The starting design is an antibody Fv modelled against a DUF2147 domain-containing protein from Hyphomicrobiales, where it sits across several strands and their adjoining loops. All structures and binding outcomes here are computed predictions, and none comes from an assay.

Target sequence: MNRRTSFLLAFPLAAAPGLAEASELAGVWARGDGKARVLVEQCGDDLCATNVWVRPGTRNERVGDTLVMDVDPVGPSRYEGRARDVRRGLTYSMEISLDGAAMETRGCILGKLICRSANWTSLN

Starting design: VH: EVQLVQSGAEVKKPGASVKVSCKASGYTFTRYKMHWVRQAPGQGLEWIGYIRLSRGSITYRRKFQGRVTMTADTSTSTVYMELSSLRSEDTAVYYCARAGRGIYLYDYLDYWGQGTLVTVSS VL: DVQVTQSPSSLSASVGDRVTITCRSSQSVNRYGLPLLVSWYLHKPGKAPQLLIYETSNRASGVPDRFSGSGSGTDFTLTISSLQPEDFATYYCQQDYHGRFTFGQGTKVEIK

In silico complex, binder last:
Amino acid sequence: MNRRTSFLLAFPLAAAPGLAEASELAGVWARGDGKARVLVEQCGDDLCATNVWVRPGTRNERVGDTLVMDVDPVGPSRYEGRARDVRRGLTYSMEISLDGAAMETRGCILGKLICRSANWTSLN
Amino acid sequence: EVQLVQSGAEVKKPGASVKVSCKASGYTFTRYKMHWVRQAPGQGLEWIGYIRLSRGSITYRRKFQGRVTMTADTSTSTVYMELSSLRSEDTAVYYCARAGRGIYLYDYLDYWGQGTLVTVSS
Amino acid sequence: DVQVTQSPSSLSASVGDRVTITCRSSQSVNRYGLPLLVSWYLHKPGKAPQLLIYETSNRASGVPDRFSGSGSGTDFTLTISSLQPEDFATYYCQQDYHGRFTFGQGTKVEIK
Repeated sequence: MNRRTSFLLAFPLAAAPGLAEASELAGVWARGDGKARVLVEQCGDDLCATNVWVRPGTRNERVGDTLVMDVDPVGPSRYEGRARDVRRGLTYSMEISLDGAAMETRGCILGKLICRSANWTSLN
Repeated sequence: EVQLVQSGAEVKKPGASVKVSCKASGYTFTRYKMHWVRQAPGQGLEWIGYIRLSRGSITYRRKFQGRVTMTADTSTSTVYMELSSLRSEDTAVYYCARAGRGIYLYDYLDYWGQGTLVTVSS
Repeated sequence: DVQVTQSPSSLSASVGDRVTITCRSSQSVNRYGLPLLVSWYLHKPGKAPQLLIYETSNRASGVPDRFSGSGSGTDFTLTISSLQPEDFATYYCQQDYHGRFTFGQGTKVEIK
């Protein structure tokens, strides 16, 4: 016998969907090129990805480099929005996909004319 | 067309609570933050807080922490603000306002509800 | 928390006048060292506030080009180049510090 006969529509929106989706991006991620590890955590109303380790000899990256991500879920384990590189002052479009412990990020400028992708593995 | 339509005026006694609603239309409800701002008679605009609907995160002005509760119902595209333990100085017009966000990632209030007068009198 | 202070608190002006309102912030950068910016609103009694300028210098959609915003650091200015009858109102600046808003005290522009 199915138990679908009494179901209230009173879901607390603020507790369930947004928090669950935001928390799957949180944590420490290793970039697939082996050159950086980032901590993703909530920062104000955004998510911040902060370099917590950079492989010695890596150019143009520093521990403490921060990306402020203004992203929202657009589907299961998919996020879209904008990101601002704090040190360089650049804002670009951002797409994020998760598949288990794997994450792919794609950042674009100039109306998505110039894009860069990266793959990440969760370290937690 | 973006519209924010608020519930009607309320008269309350000190110590009571009030719950103001704000129904949104004309845009994707969950993609924007909703702020609440009030103006007491003869005073300026006072920010109360916001809810980020995409993630369910909420921030209150510290002055209101413990007395204000913001909630939302995505099925009706409606946000609510409840203020408890009302005092006479809470008499004000209460506005909901949608936040847009510029290229530098700063918020601004681009669409406003018509306002709800809440009168707290003994 | 960032404070913003508006001046003057009120002014009297005639139609056609150039009006300048200032907003001063208690700090110039956010916690990441990025410049803080302001927005400007117009408010008339009995009506909802109206966005005029966002991120210091961008006019909101439908706002006449007699309204302009400028500034940097801690000092920001709203200018009305030629005051019109519909511009007699109270003006507010607003700052966003990591999601927390602060409004200036307001500037009432009255007919002379």

Binder residues carry H: or L: for the heavy or light chain, and target residues have no prefix. Numbering is sequential along each chain and follows no antibody scheme.

The heavy chain meets an acidic patch: H:K33 forms a salt bridge with D45, H:R52 with D45, D46, D70 and D72, and H:R101 with D46 and D70. The CDR-H3 backbone hydrogen-bonds to R82, R84 and T91. In CDR-L1, L:Y32 rests against C48, V68 and V86, and L:L34 against R84. Each round applies its swaps to the parent sequence, the best design up to that point.

In round 1, H:G102V is predicted to be highly detrimental to binding relative to the parent sequence. This CDR-H3 glycine hydrogen-bonds to R82 through its backbone, and the valine variant cannot be placed reliably on the target. The loop may need glycine's flexibility or lack room for a side chain.

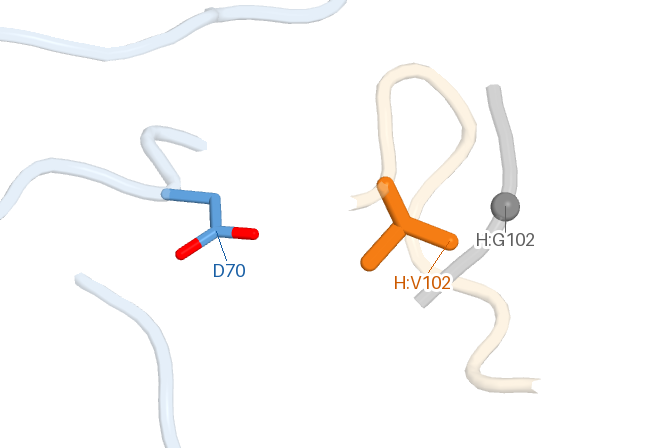
H:G102V is shown near target D70, with the old side chain gray, the new one orange and target residues blue. Here and below, any dashes link polar atoms that lie close in one sampled model; the text counts only contacts that most of the models share.

Round 2 pairs H:K33R with H:R101N, and the computed effect on binding is strongly unfavorable. No dependable binding mode emerges. Arginine preserves the CDR-H1 charge facing D45 but changes its shape, while asparagine cannot form the CDR-H3 salt bridges to D46 and D70. Either swap could contribute.

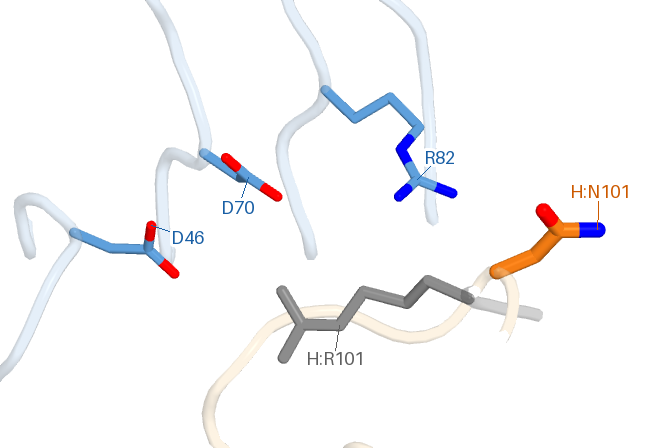
H:R101N is shown with target D46, D70 and R82.

The round 3 variant, H:Y104F with H:L105F, is expected to bind far worse. In the parent sequence, H:Y104 lies against R84 and H:L105 fits among D70, R82 and R84. The variant's placement is uncertain, so contacts cannot show whether the missing hydroxyl or the added bulk matters more.

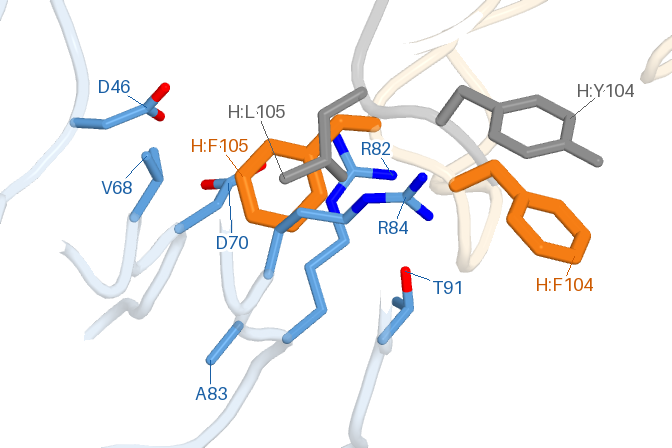
H:Y104F and H:L105F are shown with target D46, V68, D70, R82, A83, R84 and T91.

In round 4, H:L105E and L:R31N leave a much weaker predicted binder, with no trustworthy orientation. Glutamate puts a negative charge where leucine meets D70, which plausibly causes repulsion. L:R31 only grazes C43 and G44, but a cost from losing its charge cannot be excluded.

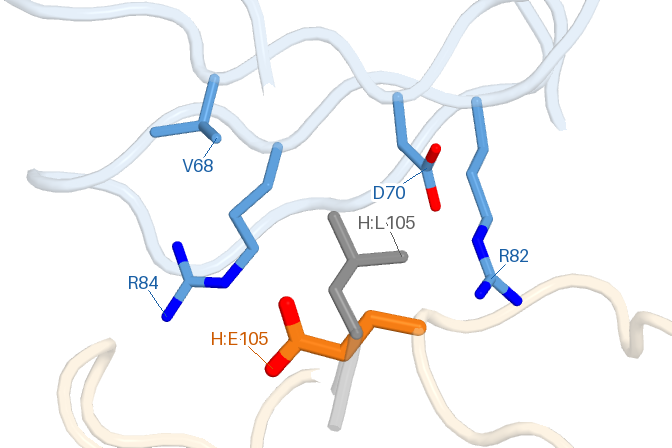
H:L105E is shown with target V68, D70, R82 and R84.

Round 5 combines H:R101E and L:L34Y, which are predicted to harm binding severely. The complex is too uncertain to inspect. Glutamate would be expected to repel D46 and D70, the arginine's partners, while tyrosine enlarges the CDR-L1 side chain beside R84.

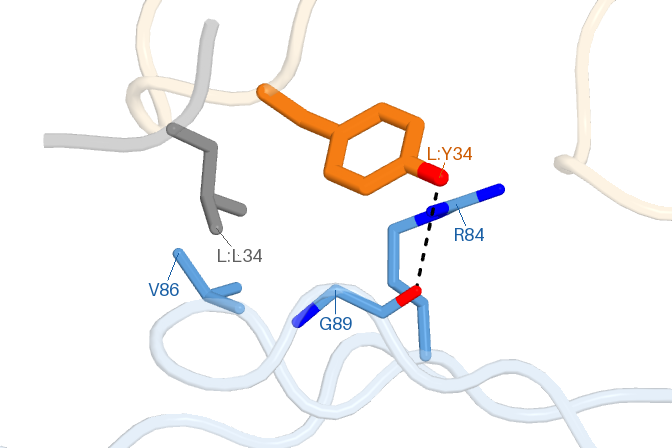
L:L34Y is shown with target R84, V86 and G89.

For H:Y50K with H:G102R in round 6, the modelled effect on binding is unfavorable. One swap removes a CDR-H2 ring lying against D45, and the other replaces the glycine bonded to R82. No reliable arrangement results, suggesting that extra positive charge near the acidic patch is not enough by itself.

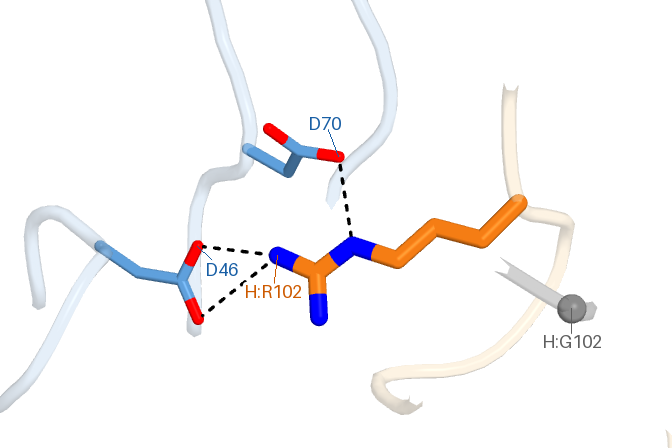
H:G102R is shown with target D46 and D70.

The H:S54P variant of round 7 is predicted to bind worse. The CDR-H2 serine touches D72 and hydrogen-bonds to it. Proline has neither a hydroxyl nor a backbone NH and restricts the loop, a plausible explanation that the poorly defined complex cannot confirm.

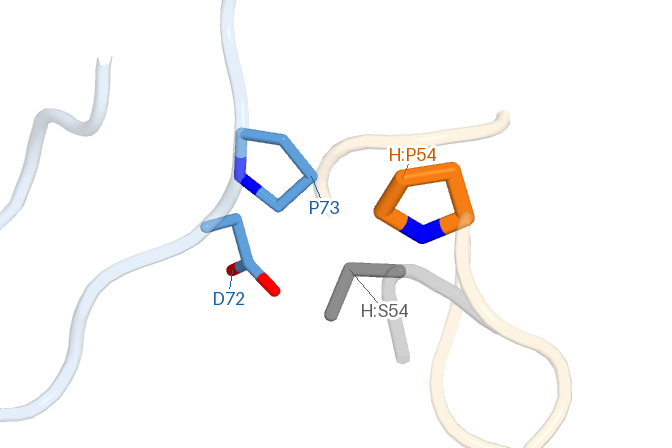
H:S54P is shown with target D72 and P73.

In round 8, H:S57G leaves about as good a predicted binder as before. The CDR-H2 hydrogen bond to D45 disappears and the Fv shifts, with glycine making no lasting contact. That bond appears dispensable, perhaps because D45 has other partners. The starting design remains the parent sequence.

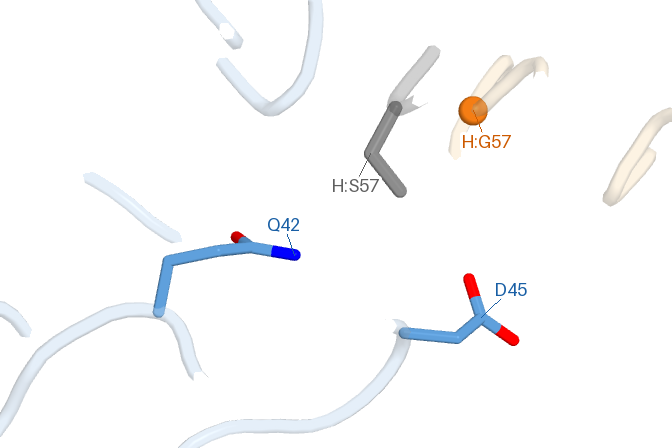
H:S57G is shown with target Q42 and D45.

In round 9, H:Y104N is predicted to benefit binding. Asparagine keeps the tyrosine's backbone hydrogen bond and close contact with R84, and adds a side-chain hydrogen bond to it. A compact amide probably suits the arginine's hydrogen-bond donors. As the Fv resettles, H:I103 comes against T91 and H:L105 loses contact with D70. The swap is carried forward.

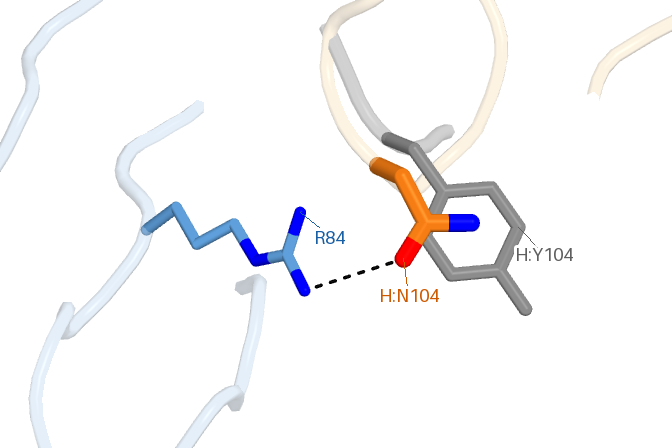
H:Y104N is shown with target R84.

Round 10 pairs L:T56A with L:R100P, and the computed effect on binding is roughly null. Neither position, in CDR-L2 and CDR-L3 respectively, holds a persistent target contact before or after. The Fv moves, and L:Y32 trades its V86 contact for a hydrogen bond to the C43 backbone. The pair is not retained.

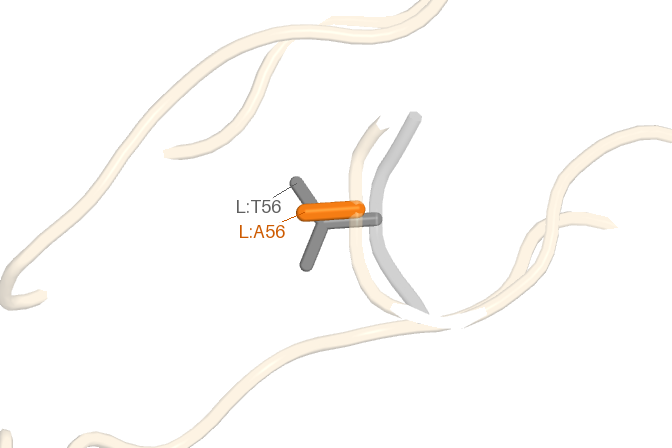
L:T56A is shown, with no target residue close enough to draw.

The round 11 variant, L:N30D with L:P35K, is expected to bind better. These CDR-L1 positions have no stable target contact in either form, but the binding mode adjusts. H:L105 regains D70 and L:Y32 moves from V68 to T66, while hydrogen bonds from H:Y50 to D45 and from the H:N104 backbone to R84 are lost. These contacts do not clearly explain the gain, which may reflect altered loop shape. Both swaps join the parent sequence, their separate contributions unknown.

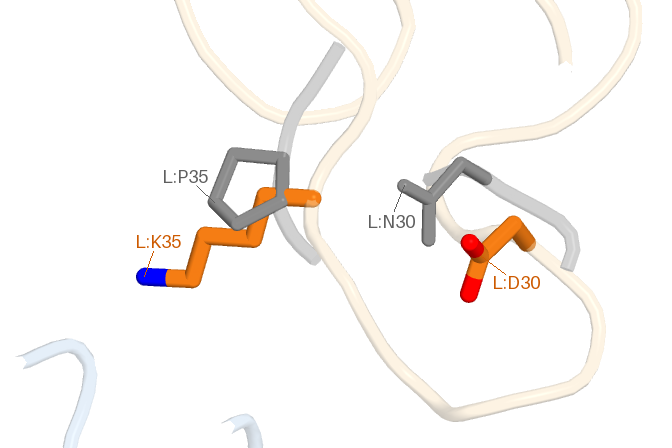
L:N30D and L:P35K are shown, with no target residue close enough to draw.

In round 12, H:R101N alone leaves a much weaker predicted binder that lacks a reliable placement. The arginine lies along D70, forms salt bridges with it and D46, and bonds to R82 through its backbone. Asparagine probably lacks both the charge and the reach required. This swap could therefore suffice to explain round 2, although H:K33R is not tested alone.

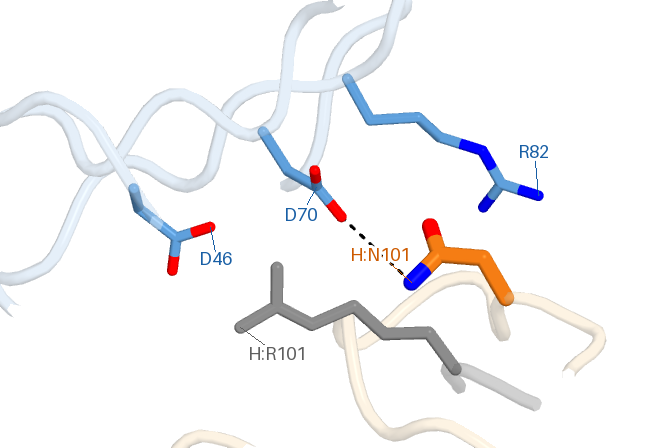
H:R101N is shown with target D46, D70 and R82.

Round 13 combines L:R100P and L:F101L, which are predicted to be detrimental to binding. Neither CDR-L3 position engages the target steadily, yet the Fv shifts. H:K33 and H:R55 lose salt bridges to D45, and L:Y32 leaves C48. Hydrogen bonds gained from H:Y50 to D45, the H:N104 backbone to R84 and L:Y32 to the C43 backbone apparently do not compensate. Round 10 points suspicion toward L:F101L, but its parent sequence differs.

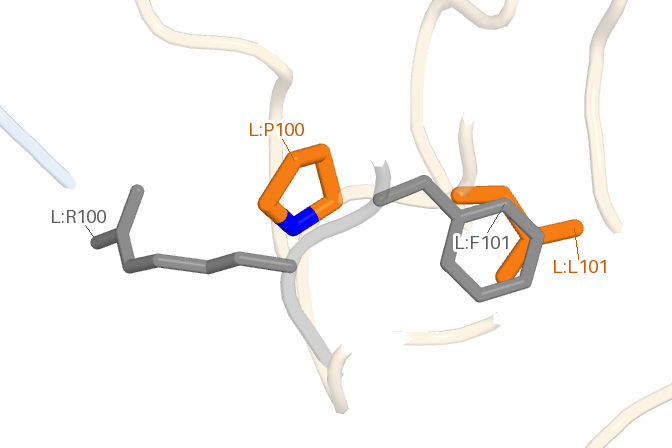
L:R100P and L:F101L are shown, with no target residue close enough to draw.

For H:R55Q with L:G33R in round 14, the modelled effect on binding is strongly unfavorable. In the parent sequence, H:R55 of CDR-H2 forms salt bridges with D45 and D72 and bonds to the D45 backbone. Glutamine instead hydrogen-bonds to D72 and the V71 backbone, and the displaced Fv loses the H:S57 bond to D45. L:R33, like the glycine, only brushes V86. Losing the salt bridges is a plausible cause, though the swaps are not separated.

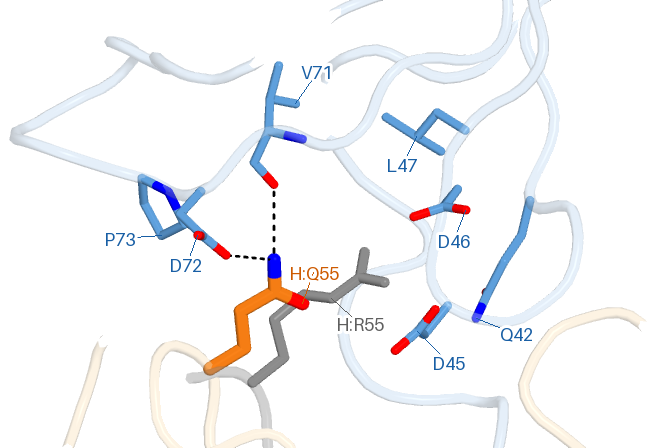
H:R55Q is shown with target Q42, D45, D46, L47, V71, D72 and P73.

The round 15 variant, H:Y50T with H:L53M, is predicted to bind about equally well. Threonine scarcely reaches D45, where tyrosine rests, and neither H:L53 nor its replacement keeps a target contact. After a shift, D45 loses its salt bridges to H:R52 and H:R55 and its hydrogen bond to H:S57, and lies near the like-charged H:D107. The contacts do not explain why this is tolerated. The parent sequence is unchanged.

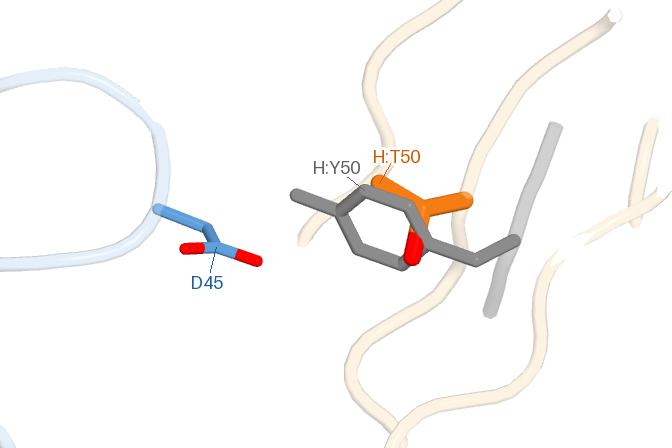
H:Y50T is shown with target D45.

In round 16, H:R55Y leaves a weaker predicted binder. Tyrosine touches G18, L19, A22, D72 and P73 and bonds to the V71 backbone, but gives up the salt bridges to D45 and D72. The repositioned Fv gains hydrogen bonds from H:Y50 to D45 and H:R52 to the V71 backbone, while losing H:R52 packing and the H:S57 bond at D45, as well as the L:Y32 contact with T66. Broader contact seems a poor substitute for charge here, consistent with round 14.

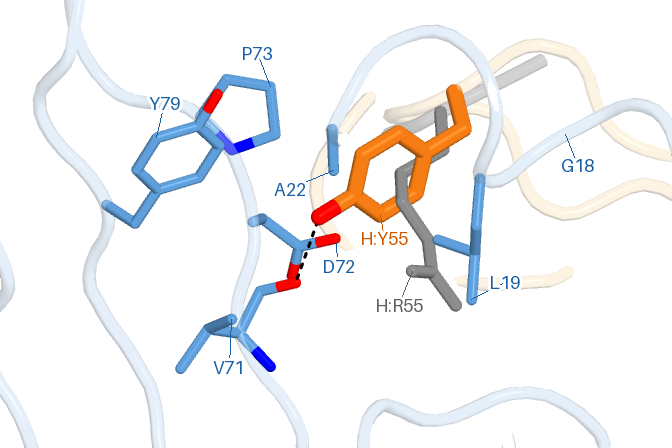
H:R55Y is shown with target G18, L19, A22, V71, D72, P73 and Y79, the old binder overlaid on the new pose.

Round 17 pairs H:L105F with L:H98Y, which together are predicted to impair binding. Phenylalanine keeps leucine's contacts with V68, D70, R82 and R84 and adds A83 and T91. In CDR-L3, tyrosine settles against C43 and G44, which histidine only skims. However, the Fv shifts and H:R52 loses its salt bridge to D46, so the larger side chains may gain contact at the expense of charge pairing. Neither swap is kept.

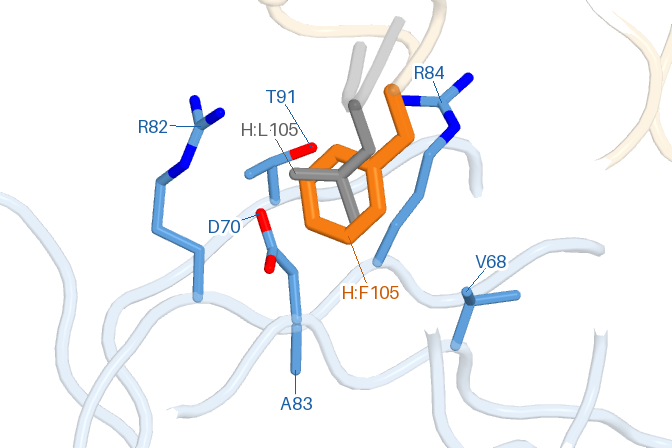
H:L105F is shown with target V68, D70, R82, A83, R84 and T91.

The best design overall comes from round 11 and carries H:Y104N, L:N30D and L:P35K. It is predicted to bind far better than the starting design, and its interface is modelled with moderate confidence.

Final design: VH: EVQLVQSGAEVKKPGASVKVSCKASGYTFTRYKMHWVRQAPGQGLEWIGYIRLSRGSITYRRKFQGRVTMTADTSTSTVYMELSSLRSEDTAVYYCARAGRGINLYDYLDYWGQGTLVTVSS VL: DVQVTQSPSSLSASVGDRVTITCRSSQSVDRYGLKLLVSWYLHKPGKAPQLLIYETSNRASGVPDRFSGSGSGTDFTLTISSLQPEDFATYYCQQDYHGRFTFGQGTKVEIK

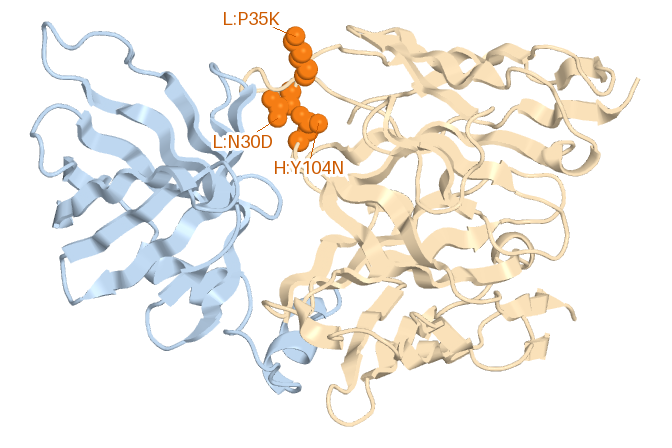
The final complex is shown with the target pale blue, the binder pale orange and the side chains of H:Y104N, L:N30D and L:P35K as orange spheres.

Against this target, the predictions favor long, positively charged side chains facing D45, D46, D70 and D72. Single swaps support arginine at H:R101 and H:R55, while the case for H:K33 and H:R52 rests mainly on their contacts. Beside D72, they favor the small hydrogen-bonding H:S54. Along R82, R84 and T91, they favor a CDR-H3 that keeps glycine at H:G102, offers an amide at H:N104 and retains the aliphatic H:L105, although the leucine is changed only in paired swaps. In CDR-L1, L:Y32 and L:L34 supply packing, and the L:D30 and L:K35 pair appears to help indirectly. H:Y50 and H:S57 seem more tolerant of smaller residues. The predictions argue against neutralizing or reversing the key arginines, adding bulk at H:G102, placing proline at H:S54, or trading salt bridges for wider aromatic contact.